Sequence changes and predicted binding of a nanobody to a bacterial glycoside hydrolase family protein

The target is a glycoside hydrolase family protein from Gammaproteobacteria, and the sequence used here may be one domain of it. Proteins of this class typically cut the bonds that link sugars.

Target sequence: MANRKKLKQLIALHEGLKLTPYRCPSNKLTIGYGRNLEDNGILKSEADLMMANDIDAAEHELAANVPCYQSLCQVRKAVLIDMSYNMGWPTLSKFKRFFAALNDENYSEAAAEMLDSRWADQVKIRAVRLALMMDTGQWPEDL

The binder is a nanobody, a single antibody domain that usually contacts its target through three variable loops, CDR1, CDR2 and CDR3.

Starting binder sequence: EVQLVESGGGLVQAGGSLRLSCVASGITIRGSALAWYRQPPGNERDWVATIYGSHEFYADSVKGRFTVSRDNAKNTLYLQMNSLEPEDTATYYCWDFRRNIWGQGTLVTVSS

Folding the sequences together gives this model.
Amino acid sequence: MANRKKLKQLIALHEGLKLTPYRCPSNKLTIGYGRNLEDNGILKSEADLMMANDIDAAEHELAANVPCYQSLCQVRKAVLIDMSYNMGWPTLSKFKRFFAALNDENYSEAAAEMLDSRWADQVKIRAVRLALMMDTGQWPEDL
Amino acid sequence: EVQLVESGGGLVQAGGSLRLSCVASGITIRGSALAWYRQPPGNERDWVATIYGSHEFYADSVKGRFTVSRDNAKNTLYLQMNSLEPEDTATYYCWDFRRNIWGQGTLVTVSS
Repeated sequence: MANRKKLKQLIALHEGLKLTPYRCPSNKLTIGYGRNLEDNGILKSEADLMMANDIDAAEHELAANVPCYQSLCQVRKAVLIDMSYNMGWPTLSKFKRFFAALNDENYSEAAAEMLDSRWADQVKIRAVRLALMMDTGQWPEDL
Repeated sequence: EVQLVESGGGLVQAGGSLRLSCVASGITIRGSALAWYRQPPGNERDWVATIYGSHEFYADSVKGRFTVSRDNAKNTLYLQMNSLEPEDTATYYCWDFRRNIWGQGTLVTVSS
């Protein structure tokens, strides 16, 4: 289509851009350039892009706030990213004994501190999987 | 070679109790991350309980009725099931998180 750029500009002009959900005149949950979320949802490719962006944001925040982050192996970095993705950095930053153990490279103790938390009681098997990854530095065999 | 062997399944009346065992070989149960899963007839495997170190976690459907434990001397994982309901009817499996190894399962049937 020779004028796809102009068509995108035209649609953006008519629909506007909303980065948070709103109700259209037909009372449908809507976002972006008029995407009816209620009836159409999102595509898997859109969900994958959102996840990639959220992972990048979590990693940048961890790199800025956790002094030992860059020295961690890939698996242990993934543990921190998953935890921050789940609970957010403000909540994760309160895990004082966990980070003390992590800074001492005492990964068995760091894993125990993860399991000794309200978060672990809430997310259960997710916490056990992440604690095992922290303890061993190994990816789970069931992935 | 790592192996997990479940036993203790059987027929039990609703409201009854049963204790399942999972004997491990090739690994030390002490310190291992281990779980119980169950597969109801015609359904997928559902997580039941997990033990790792001194920490225990339970699915909401079994919390307060089931208790996971281990005996390090016998290298055995247990599941104590109390106040059994017909919905607890399933094949029960033990599973090793680290090695992704399953036992063969033991059938529990809860009759009304």

Residues are numbered sequentially along each chain as shown, not by an antibody scheme. Structures and outcomes alike are computed: a model predicts each interface and scores it, and nothing here is measured.

The site on the target is largely helical. Ala111, Ala112, Leu115, Ala120, Ile125, Val128, Ala131 and Leu132 give it a greasy surface, while Asp116, Asp121, Asp135, Glu141 and Asp142 add negative charge, and Lys124 and Arg129 add positive charge. In the starting model, binder Tyr52, His55 and Phe57 of CDR2 cover the greasy part, and Tyr52 also hydrogen-bonds to target Asp135. Binder Phe97 of CDR3 lies against Ile125 and Val128, and Trp95 and Asn100 sit near the acidic end. From the framework, Trp47 covers Lys124 and Ile125, and Asp60 forms a salt bridge with Lys124. In each trial, swaps are made to the best design so far, called the template.

Trial 1. Two CDR2 swaps, Gly53 to Arg and His55 to Phe, are predicted to be beneficial together, and the new design becomes the template. Gly53 has no lasting contact with the target. Arg53 hydrogen-bonds to Ser108, including its backbone, and forms a salt bridge with Asp135. His55 touches Leu115, whereas Phe55 covers Ala112, Leu115 and Asp116. A likely reason is that a positive charge now meets an acid while a greasier ring meets a greasy surface, though the two effects are not separated.

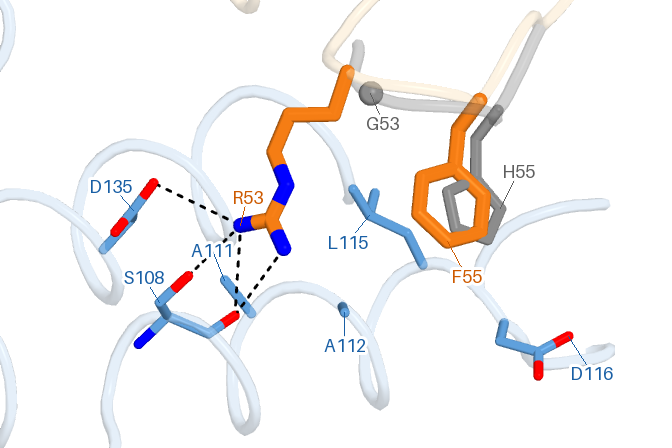
Close-up of Gly53 to Arg and His55 to Phe, with the old side chains gray, the new ones orange and target residues, including Ser108, Leu115 and Asp135, blue. Each close-up shows one of several predicted models, with close polar atoms joined by dashes; the text goes by what most predictions agree on, which may be fewer bonds.

Trial 2. With Phe55 to His and Phe57 to Val, both in CDR2, the design is expected to be a far weaker binder, so the template stays. Phe57 spans Leu115, Ala120, Asp121, Lys124 and Val128, but Val57 reaches only Lys124. His55 keeps Leu115 and gains Ala120 while giving up Ala112 and Asp116. The smaller side chain at 57 probably leaves greasy surface uncovered, but the share of each swap is unknown.

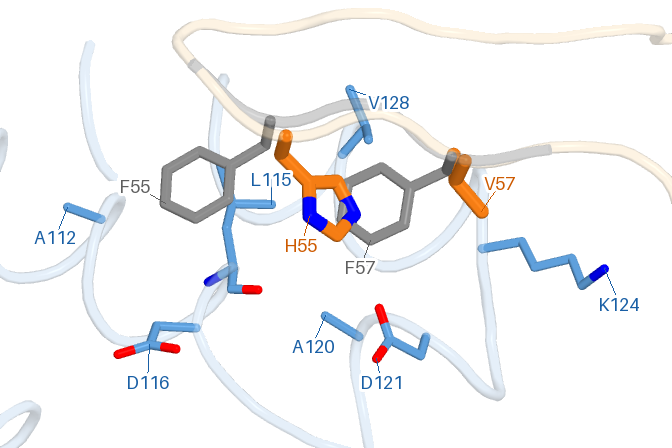
Close-up of Phe55 to His and Phe57 to Val, near target Ala112, Leu115, Lys124 and Val128.

Trial 3. Phe57 to Asn in CDR2 and Arg99 to Gly in CDR3 are together predicted to be deleterious, and the template is kept. Asn57 hydrogen-bonds to the backbone of Asp121 and still meets Lys124, but contact with Leu115, Ala120 and Val128 is gone. Residue 99 only grazes Glu141 before and after. The likelier cost is a polar side chain where the target is mostly greasy, although the pair is not tested apart.

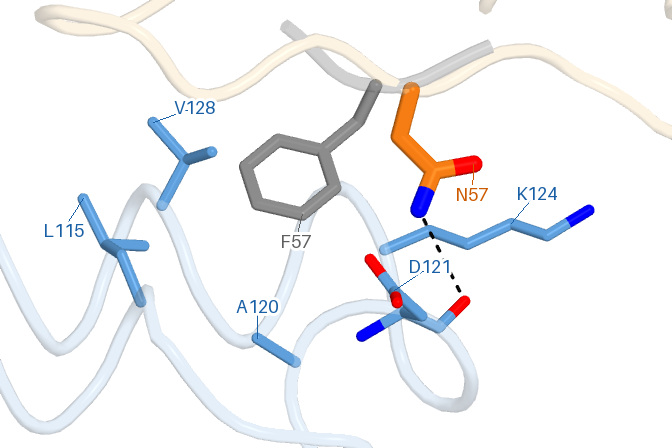
Close-up of Phe57 to Asn, near target Leu115, Ala120, Asp121, Lys124 and Val128.

Trial 4. Phe55 to Pro in CDR2 and Arg99 to Leu in CDR3 make the design an expected weaker binder, and it is not carried forward. Phe55 lies over Ala112, Leu115 and Asp116; Pro55 retains only Leu115. Leu99, like Arg99, makes slight contact with Glu141. Proline's smaller side chain covers less of the target, which may explain the drop.

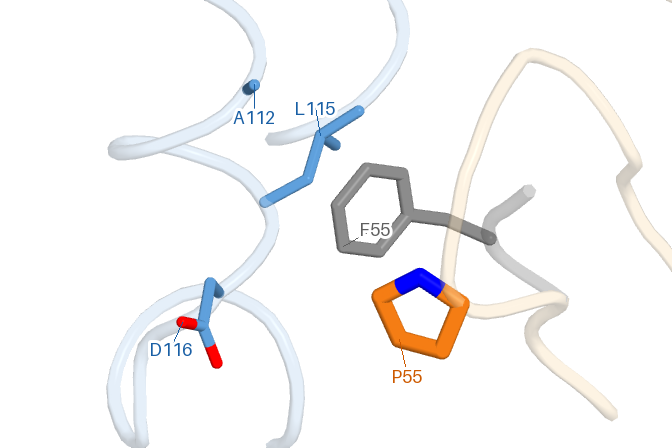
Close-up of Phe55 to Pro, near target Ala112, Leu115 and Asp116.

Trial 5. Tyr52 to Glu and Phe55 to Val, neighbors in CDR2, are predicted to be strongly deleterious, so the template is unchanged. In the template, Tyr52 covers Leu115, Val128, Ala131 and Leu132 and hydrogen-bonds to Asp135. The model finds no reliable placement for the variant, so its new contacts cannot be read. One plausible problem is that Glu52 would bring negative charge toward the acidic Asp135.

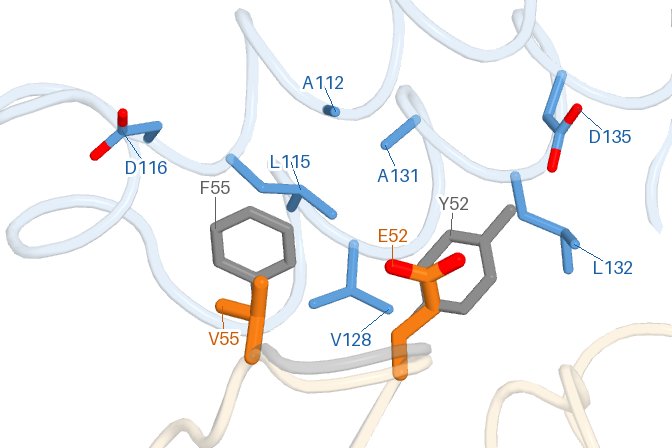
Close-up of Tyr52 to Glu and Phe55 to Val, with the variant laid onto the template's pose, near target Leu115, Leu132 and Asp135.

Trial 6. Four swaps are made: Tyr52 to Phe, Arg53 to Leu and Phe57 to Leu in CDR2, and Asn100 to Ile in CDR3. The set is expected to be a much weaker binder, and the template remains. Phe52 stays against Leu115, Ala131 and Leu132 but loses the hydrogen bond to Asp135. Leu53 meets Ala111 and Leu115 in place of the polar bonds to Ser108 and Asp135. Leu57 has only faint contact with the surface Phe57 covered, and Ile100 keeps Asp142 but not Glu141. Binder Lys63 gains a salt bridge with Asp121, which evidently does not compensate. The shared theme is probably lost polar pairing, with no single swap identifiable as the cause.

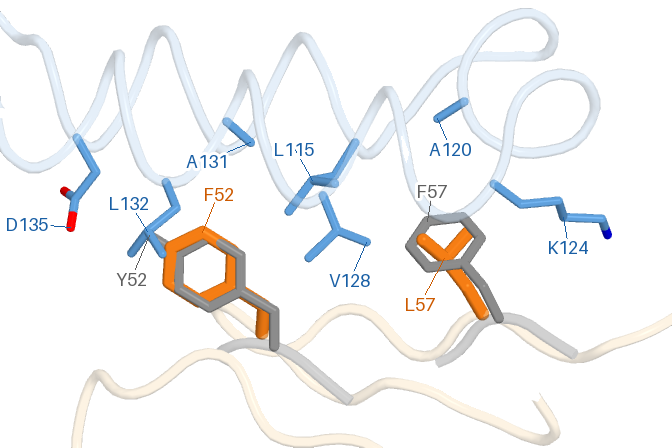
Close-up of Tyr52 to Phe and Phe57 to Leu, near target Leu115, Lys124, Leu132 and Asp135.

Trial 7. Tyr52 to Met and Phe55 to Asn in CDR2 are combined with Arg98 to Asn and Arg99 to Trp in CDR3. Together they are predicted to be highly deleterious, leaving the template in place. The template has Tyr52 and Phe55 on the greasy helices and a backbone-to-backbone hydrogen bond between Arg98 and Glu141. The variant has no dependable modelled pose. Losing two aromatic side chains from CDR2 may be the main cost, but four changes at once prevent a firm assignment.

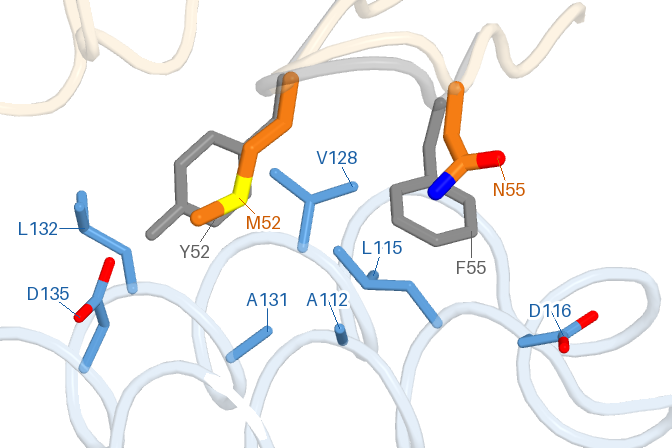
Close-up of Tyr52 to Met and Phe55 to Asn, with the variant laid onto the template's pose, near target Ala112, Leu115 and Asp135.

Trial 8. The swaps are Tyr52 to Asp and Arg53 to Trp in CDR2, with Phe97 to Arg and Asn100 to Lys in CDR3. This design is expected to be a far weaker binder, and the template holds. Before the change, Tyr52 and Arg53 both bond to Asp135, Phe97 covers Ile125, Val128 and Arg129, and Asn100 meets Glu141 and Asp142. No trustworthy pose emerges afterward. Charge offers a partial explanation: Asp52 would face an acid, and Arg97 would face Arg129.

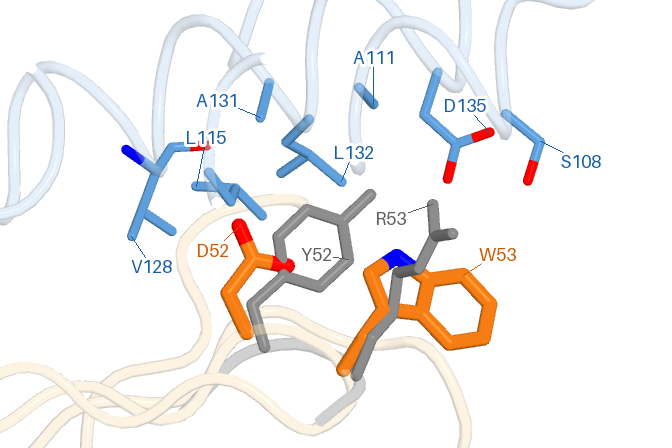
Close-up of Tyr52 to Asp and Arg53 to Trp, with the variant laid onto the template's pose, near target Ser108, Leu115 and Asp135.

Trial 9. Phe57 to Gly in CDR2 and Phe97 to Trp in CDR3 are jointly predicted to be strongly deleterious, and the template is retained. Phe57 and Phe97 both cover Val128, with Phe57 extending toward Leu115 and Phe97 toward Ile125. The variant's position is too uncertain to interpret. Glycine has no side chain to replace Phe57's coverage, a probable loss, while the effect of Trp97 remains unresolved.

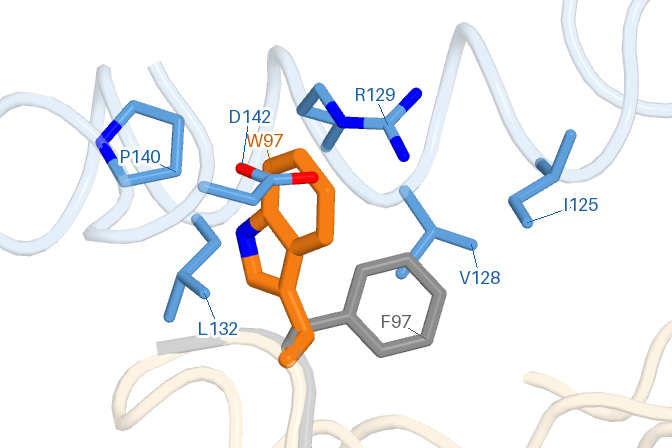
Close-up of Phe97 to Trp, with the variant laid onto the template's pose, near target Ile125, Val128, Arg129 and Leu132.

Trial 10. Tyr58 to Glu in CDR2 is joined by Phe97 to Met, Arg98 to Asn and Arg99 to Asn in CDR3. The combination is predicted to be beneficial and becomes the new template. Residue 58 bonds to Lys124 through its own backbone in both designs. Met97 keeps Ile125, Val128 and Arg129 and adds Leu132. Asn98 also meets Leu132 but gives up the backbone bond to Glu141, while residue 99 still only brushes Glu141. Added greasy contact from Met97 may help, but the gain belongs to the set.

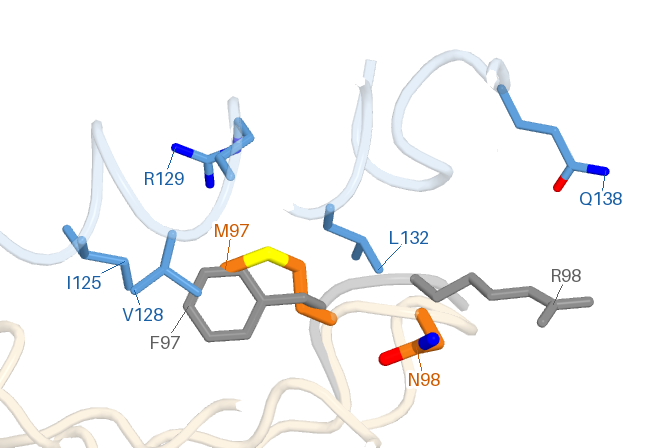
Close-up of Phe97 to Met and Arg98 to Asn, near target Ile125, Val128, Arg129 and Leu132.

Trial 11. Tyr52 to Gln in CDR2 and Asn100 to Thr in CDR3 give an expected far weaker binder, so the template does not change. Tyr52 combines greasy contact with a hydrogen bond to Asp135, and Asn100 lies against Glu141 and Asp142. The new interface cannot be modelled with confidence. Glutamine is polar but lacks an aromatic ring, so it probably covers the greasy surface poorly.

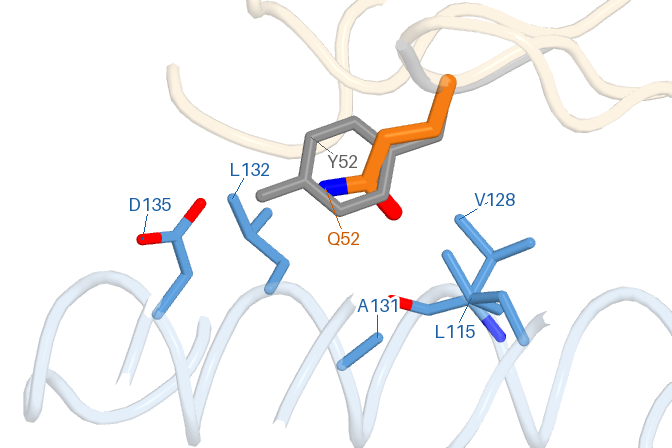
Close-up of Tyr52 to Gln, with the variant laid onto the template's pose, near target Leu115, Val128, Leu132 and Asp135.

Trial 12. Arg30 to Lys in CDR1, Glu58 to Tyr in CDR2, and Asn98 to Gln and Asn99 to Arg in CDR3 are predicted to be neutral as a group; the template stays. Residue 30 lacks a stable contact either way, and residue 58 keeps its backbone bond to Lys124. Gln98 still meets Leu132, and it adds a side-chain hydrogen bond to the backbone of Trp139 and a backbone-to-backbone bond with Glu141. Binder Lys63 also no longer crowds the similarly charged Lys124. Why these apparent improvements bring no predicted gain is not clear from the contacts.

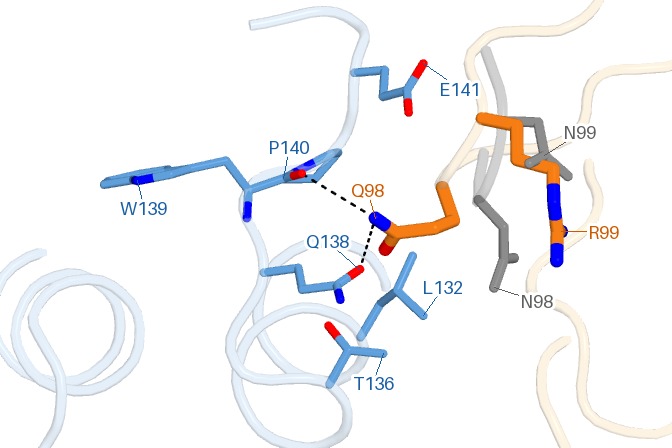
Close-up of Asn98 to Gln and Asn99 to Arg, near target Leu132, Trp139 and Glu141.

Trial 13. Ala35 to Leu in CDR1, Tyr52 to Asn and Phe57 to Tyr in CDR2, and Asn99 to Ser in CDR3 are together predicted to be severely deleterious. The template is kept. Ala35 makes only light contact with Ile125, whereas Tyr52 and Phe57 cover much of the greasy surface. The variant yields no pose firm enough to compare. Asn52 is smaller and not aromatic, a likely handicap, though the other swaps may contribute.

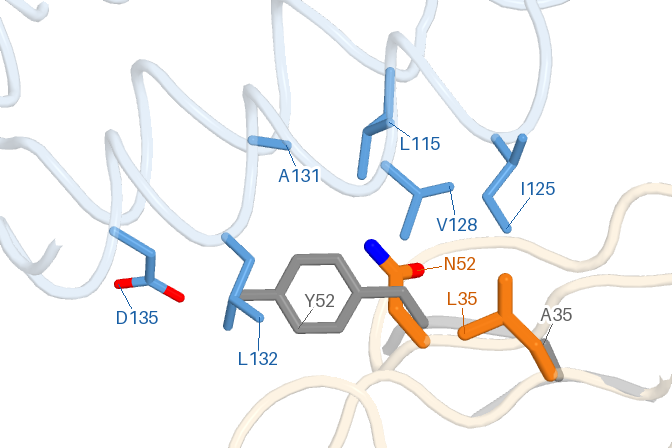
Close-up of Ala35 to Leu and Tyr52 to Asn, with the variant laid onto the template's pose, near target Leu115, Ile125, Leu132 and Asp135.

Trial 14. Ala33 to Val in CDR1 and Glu58 to Tyr in CDR2 make an expected weaker binder, and the template is retained. Val33 settles more fully against Val128 and Leu132 than Ala33 does, and Tyr58 preserves the backbone bond to Lys124. Meanwhile Phe57 loses Lys124 and Met97 loses Val128. The bulkier Val33 may disturb its neighbors; Tyr58 is a less likely cause, since it also appears in the neutral set of Trial 12.

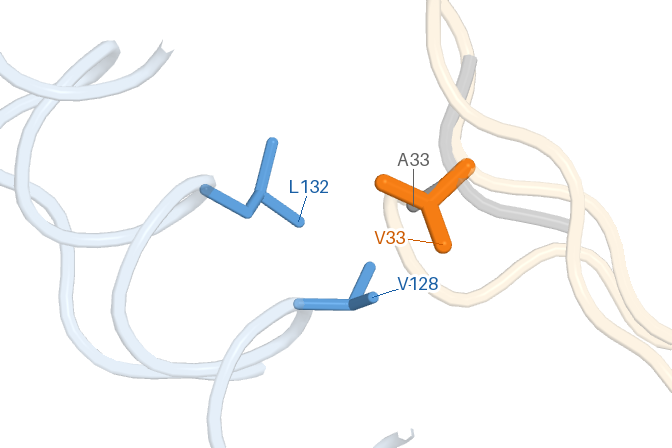
Close-up of Ala33 to Val, near target Val128 and Leu132.

Trial 15. Tyr52 to Gln in CDR2 and Asn98 to Ser in CDR3 are predicted to be strongly deleterious, and the template persists. Tyr52 again gives up its established role over Leu115, Val128, Ala131, Leu132 and Asp135, while Asn98 starts against Leu132. The modelled pose is again unreliable. Gln52 also appears in the far weaker design of Trial 11, which strengthens the inference that losing the aromatic ring is costly.

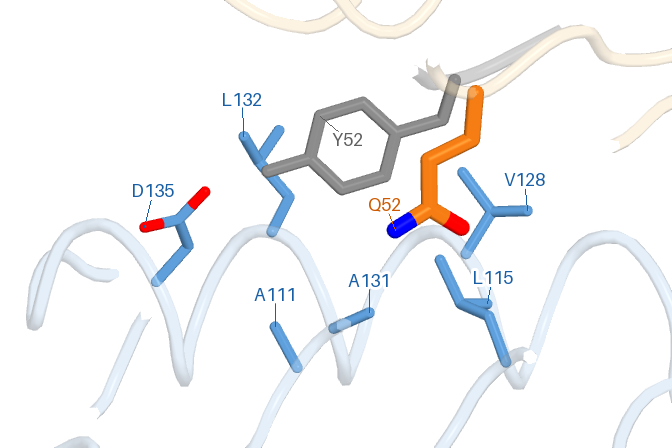
Close-up of Tyr52 to Gln, with the variant laid onto the template's pose, near target Ala111, Leu115, Leu132 and Asp135.

Trial 16. Glu58 to Asp in CDR2 and Asn98 to Gln in CDR3 are predicted to be neutral, so the template is not replaced. Asp58 keeps the backbone bond to Lys124. Gln98 stays on Leu132 and again gains bonds to the backbone of Trp139 and to Glu141. Because residue 58 bonds through its backbone, its side chain probably matters less; the lack of benefit from Gln98's added bonds remains unexplained.

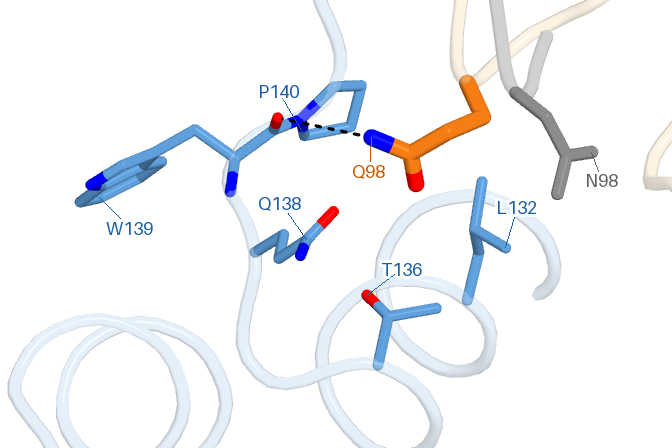
Close-up of Asn98 to Gln, near target Leu132, Trp139 and Pro140.

Trial 17. Ala35 to Ile in CDR1 and Asn100 to Tyr in CDR3 are expected to give a far weaker binder, leaving the template as it is. Ile35 contacts Ile125 more firmly than Ala35. Tyr100 keeps Glu141 and Asp142, reaches Pro140 and hydrogen-bonds to the backbone of Glu141. However, binder Tyr37 loses Ile125 and Trp95 loses Asp142. The larger side chains may displace these neighbors, but the contacts do not fully explain so large a drop.

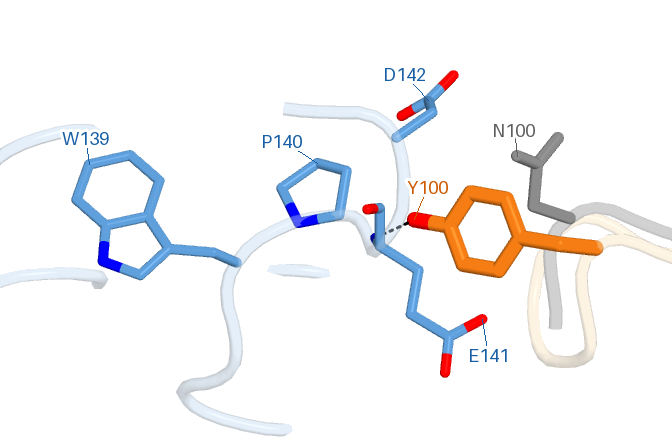
Close-up of Asn100 to Tyr, near target Trp139, Pro140, Glu141 and Asp142.

Trial 18. Phe57 to Met in CDR2 and Asn100 to Tyr in CDR3 are jointly predicted to be highly deleterious, and the template stands. Met57 keeps Asp121 and Lys124 but loses Leu115, Ala120 and Val128. Phe55 shifts onto Ala120 and Val128, leaving Ala112 and Asp116, and Thr50 loses Val128. Tyr100 makes the same added contacts as in Trial 17. Methionine lacks the aromatic ring of Phe57, which may explain part of the loss.

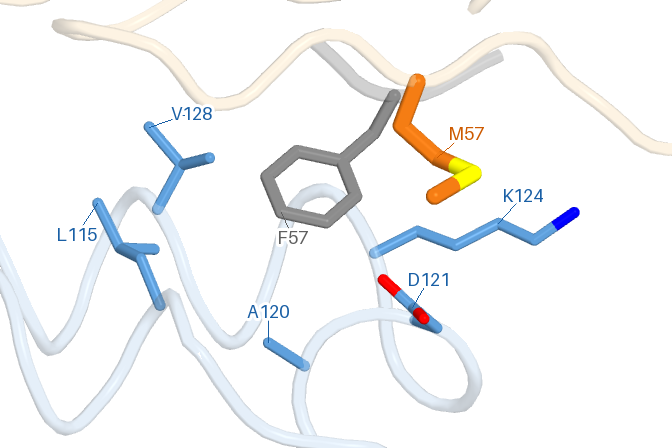
Close-up of Phe57 to Met, near target Leu115, Ala120, Asp121, Lys124 and Val128.

The best design overall is the one formed in Trial 10. It combines Arg53, Phe55, Glu58, Met97, Asn98 and Asn99, and is predicted to be a far stronger binder than the starting design.

Final binder sequence: EVQLVESGGGLVQAGGSLRLSCVASGITIRGSALAWYRQPPGNERDWVATIYRSFEFEADSVKGRFTVSRDNAKNTLYLQMNSLEPEDTATYYCWDMNNNIWGQGTLVTVSS

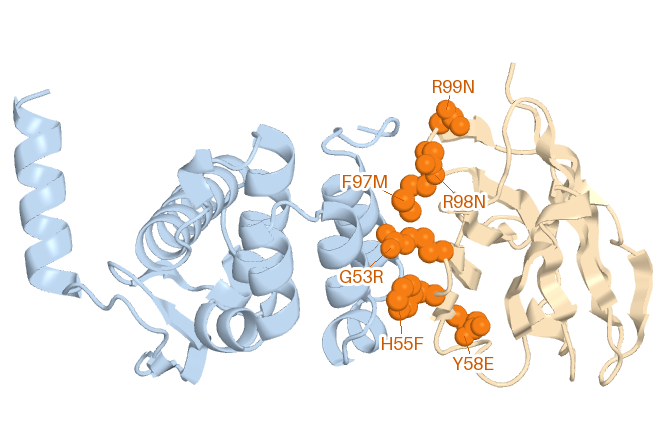
The whole final complex, with the target pale blue, the binder pale orange, and the side chains that differ from the start shown as orange spheres.

What this target wants from a binder

The predictions favor a CDR2 that presents aromatic side chains to the greasy helices and a positive charge to Asp135. Position 52 carries the clearest lesson: Tyr offers both a ring and a hydrogen bond to Asp135, and every set replacing it, with Phe, Met, Asn, Gln, Asp or Glu, is predicted to be far weaker. Even Phe, which keeps the ring, appears only in a losing set, though other swaps accompany it.

Position 57 favors Phe, whose breadth spans Leu115 to Val128. Val, Asn, Leu, Gly, Tyr and Met all occur in weaker sets, but never alone. Position 55 also favors Phe over His, Pro, Val or Asn, with the same caution. At position 53, Arg suits Ser108 and Asp135, while Leu and Trp appear only in far weaker sets.

In CDR3, Met at position 97 is compatible with the greasy patch around Ile125, Val128 and Leu132, and it belongs to the best design; Arg and Trp appear in losing sets. Position 98 accepts Asn or Gln with little predicted difference. Position 100 is best left as Asn beside Glu141 and Asp142, since sets with Ile, Lys, Thr or Tyr all fare far worse, although none isolates this position.

Position 58 looks tolerant, because its bond to Lys124 comes from the backbone. Small Ala residues at 33 and 35 appear prudent, as larger replacements occur only in weaker sets. Trp47, Thr50 and Asp60 also support the modelled interface, but no swap tests them. Overall, the predictions advise against trading the CDR2 rings for small or polar side chains, placing acids near Asp135, or assuming that an extra contact means stronger binding.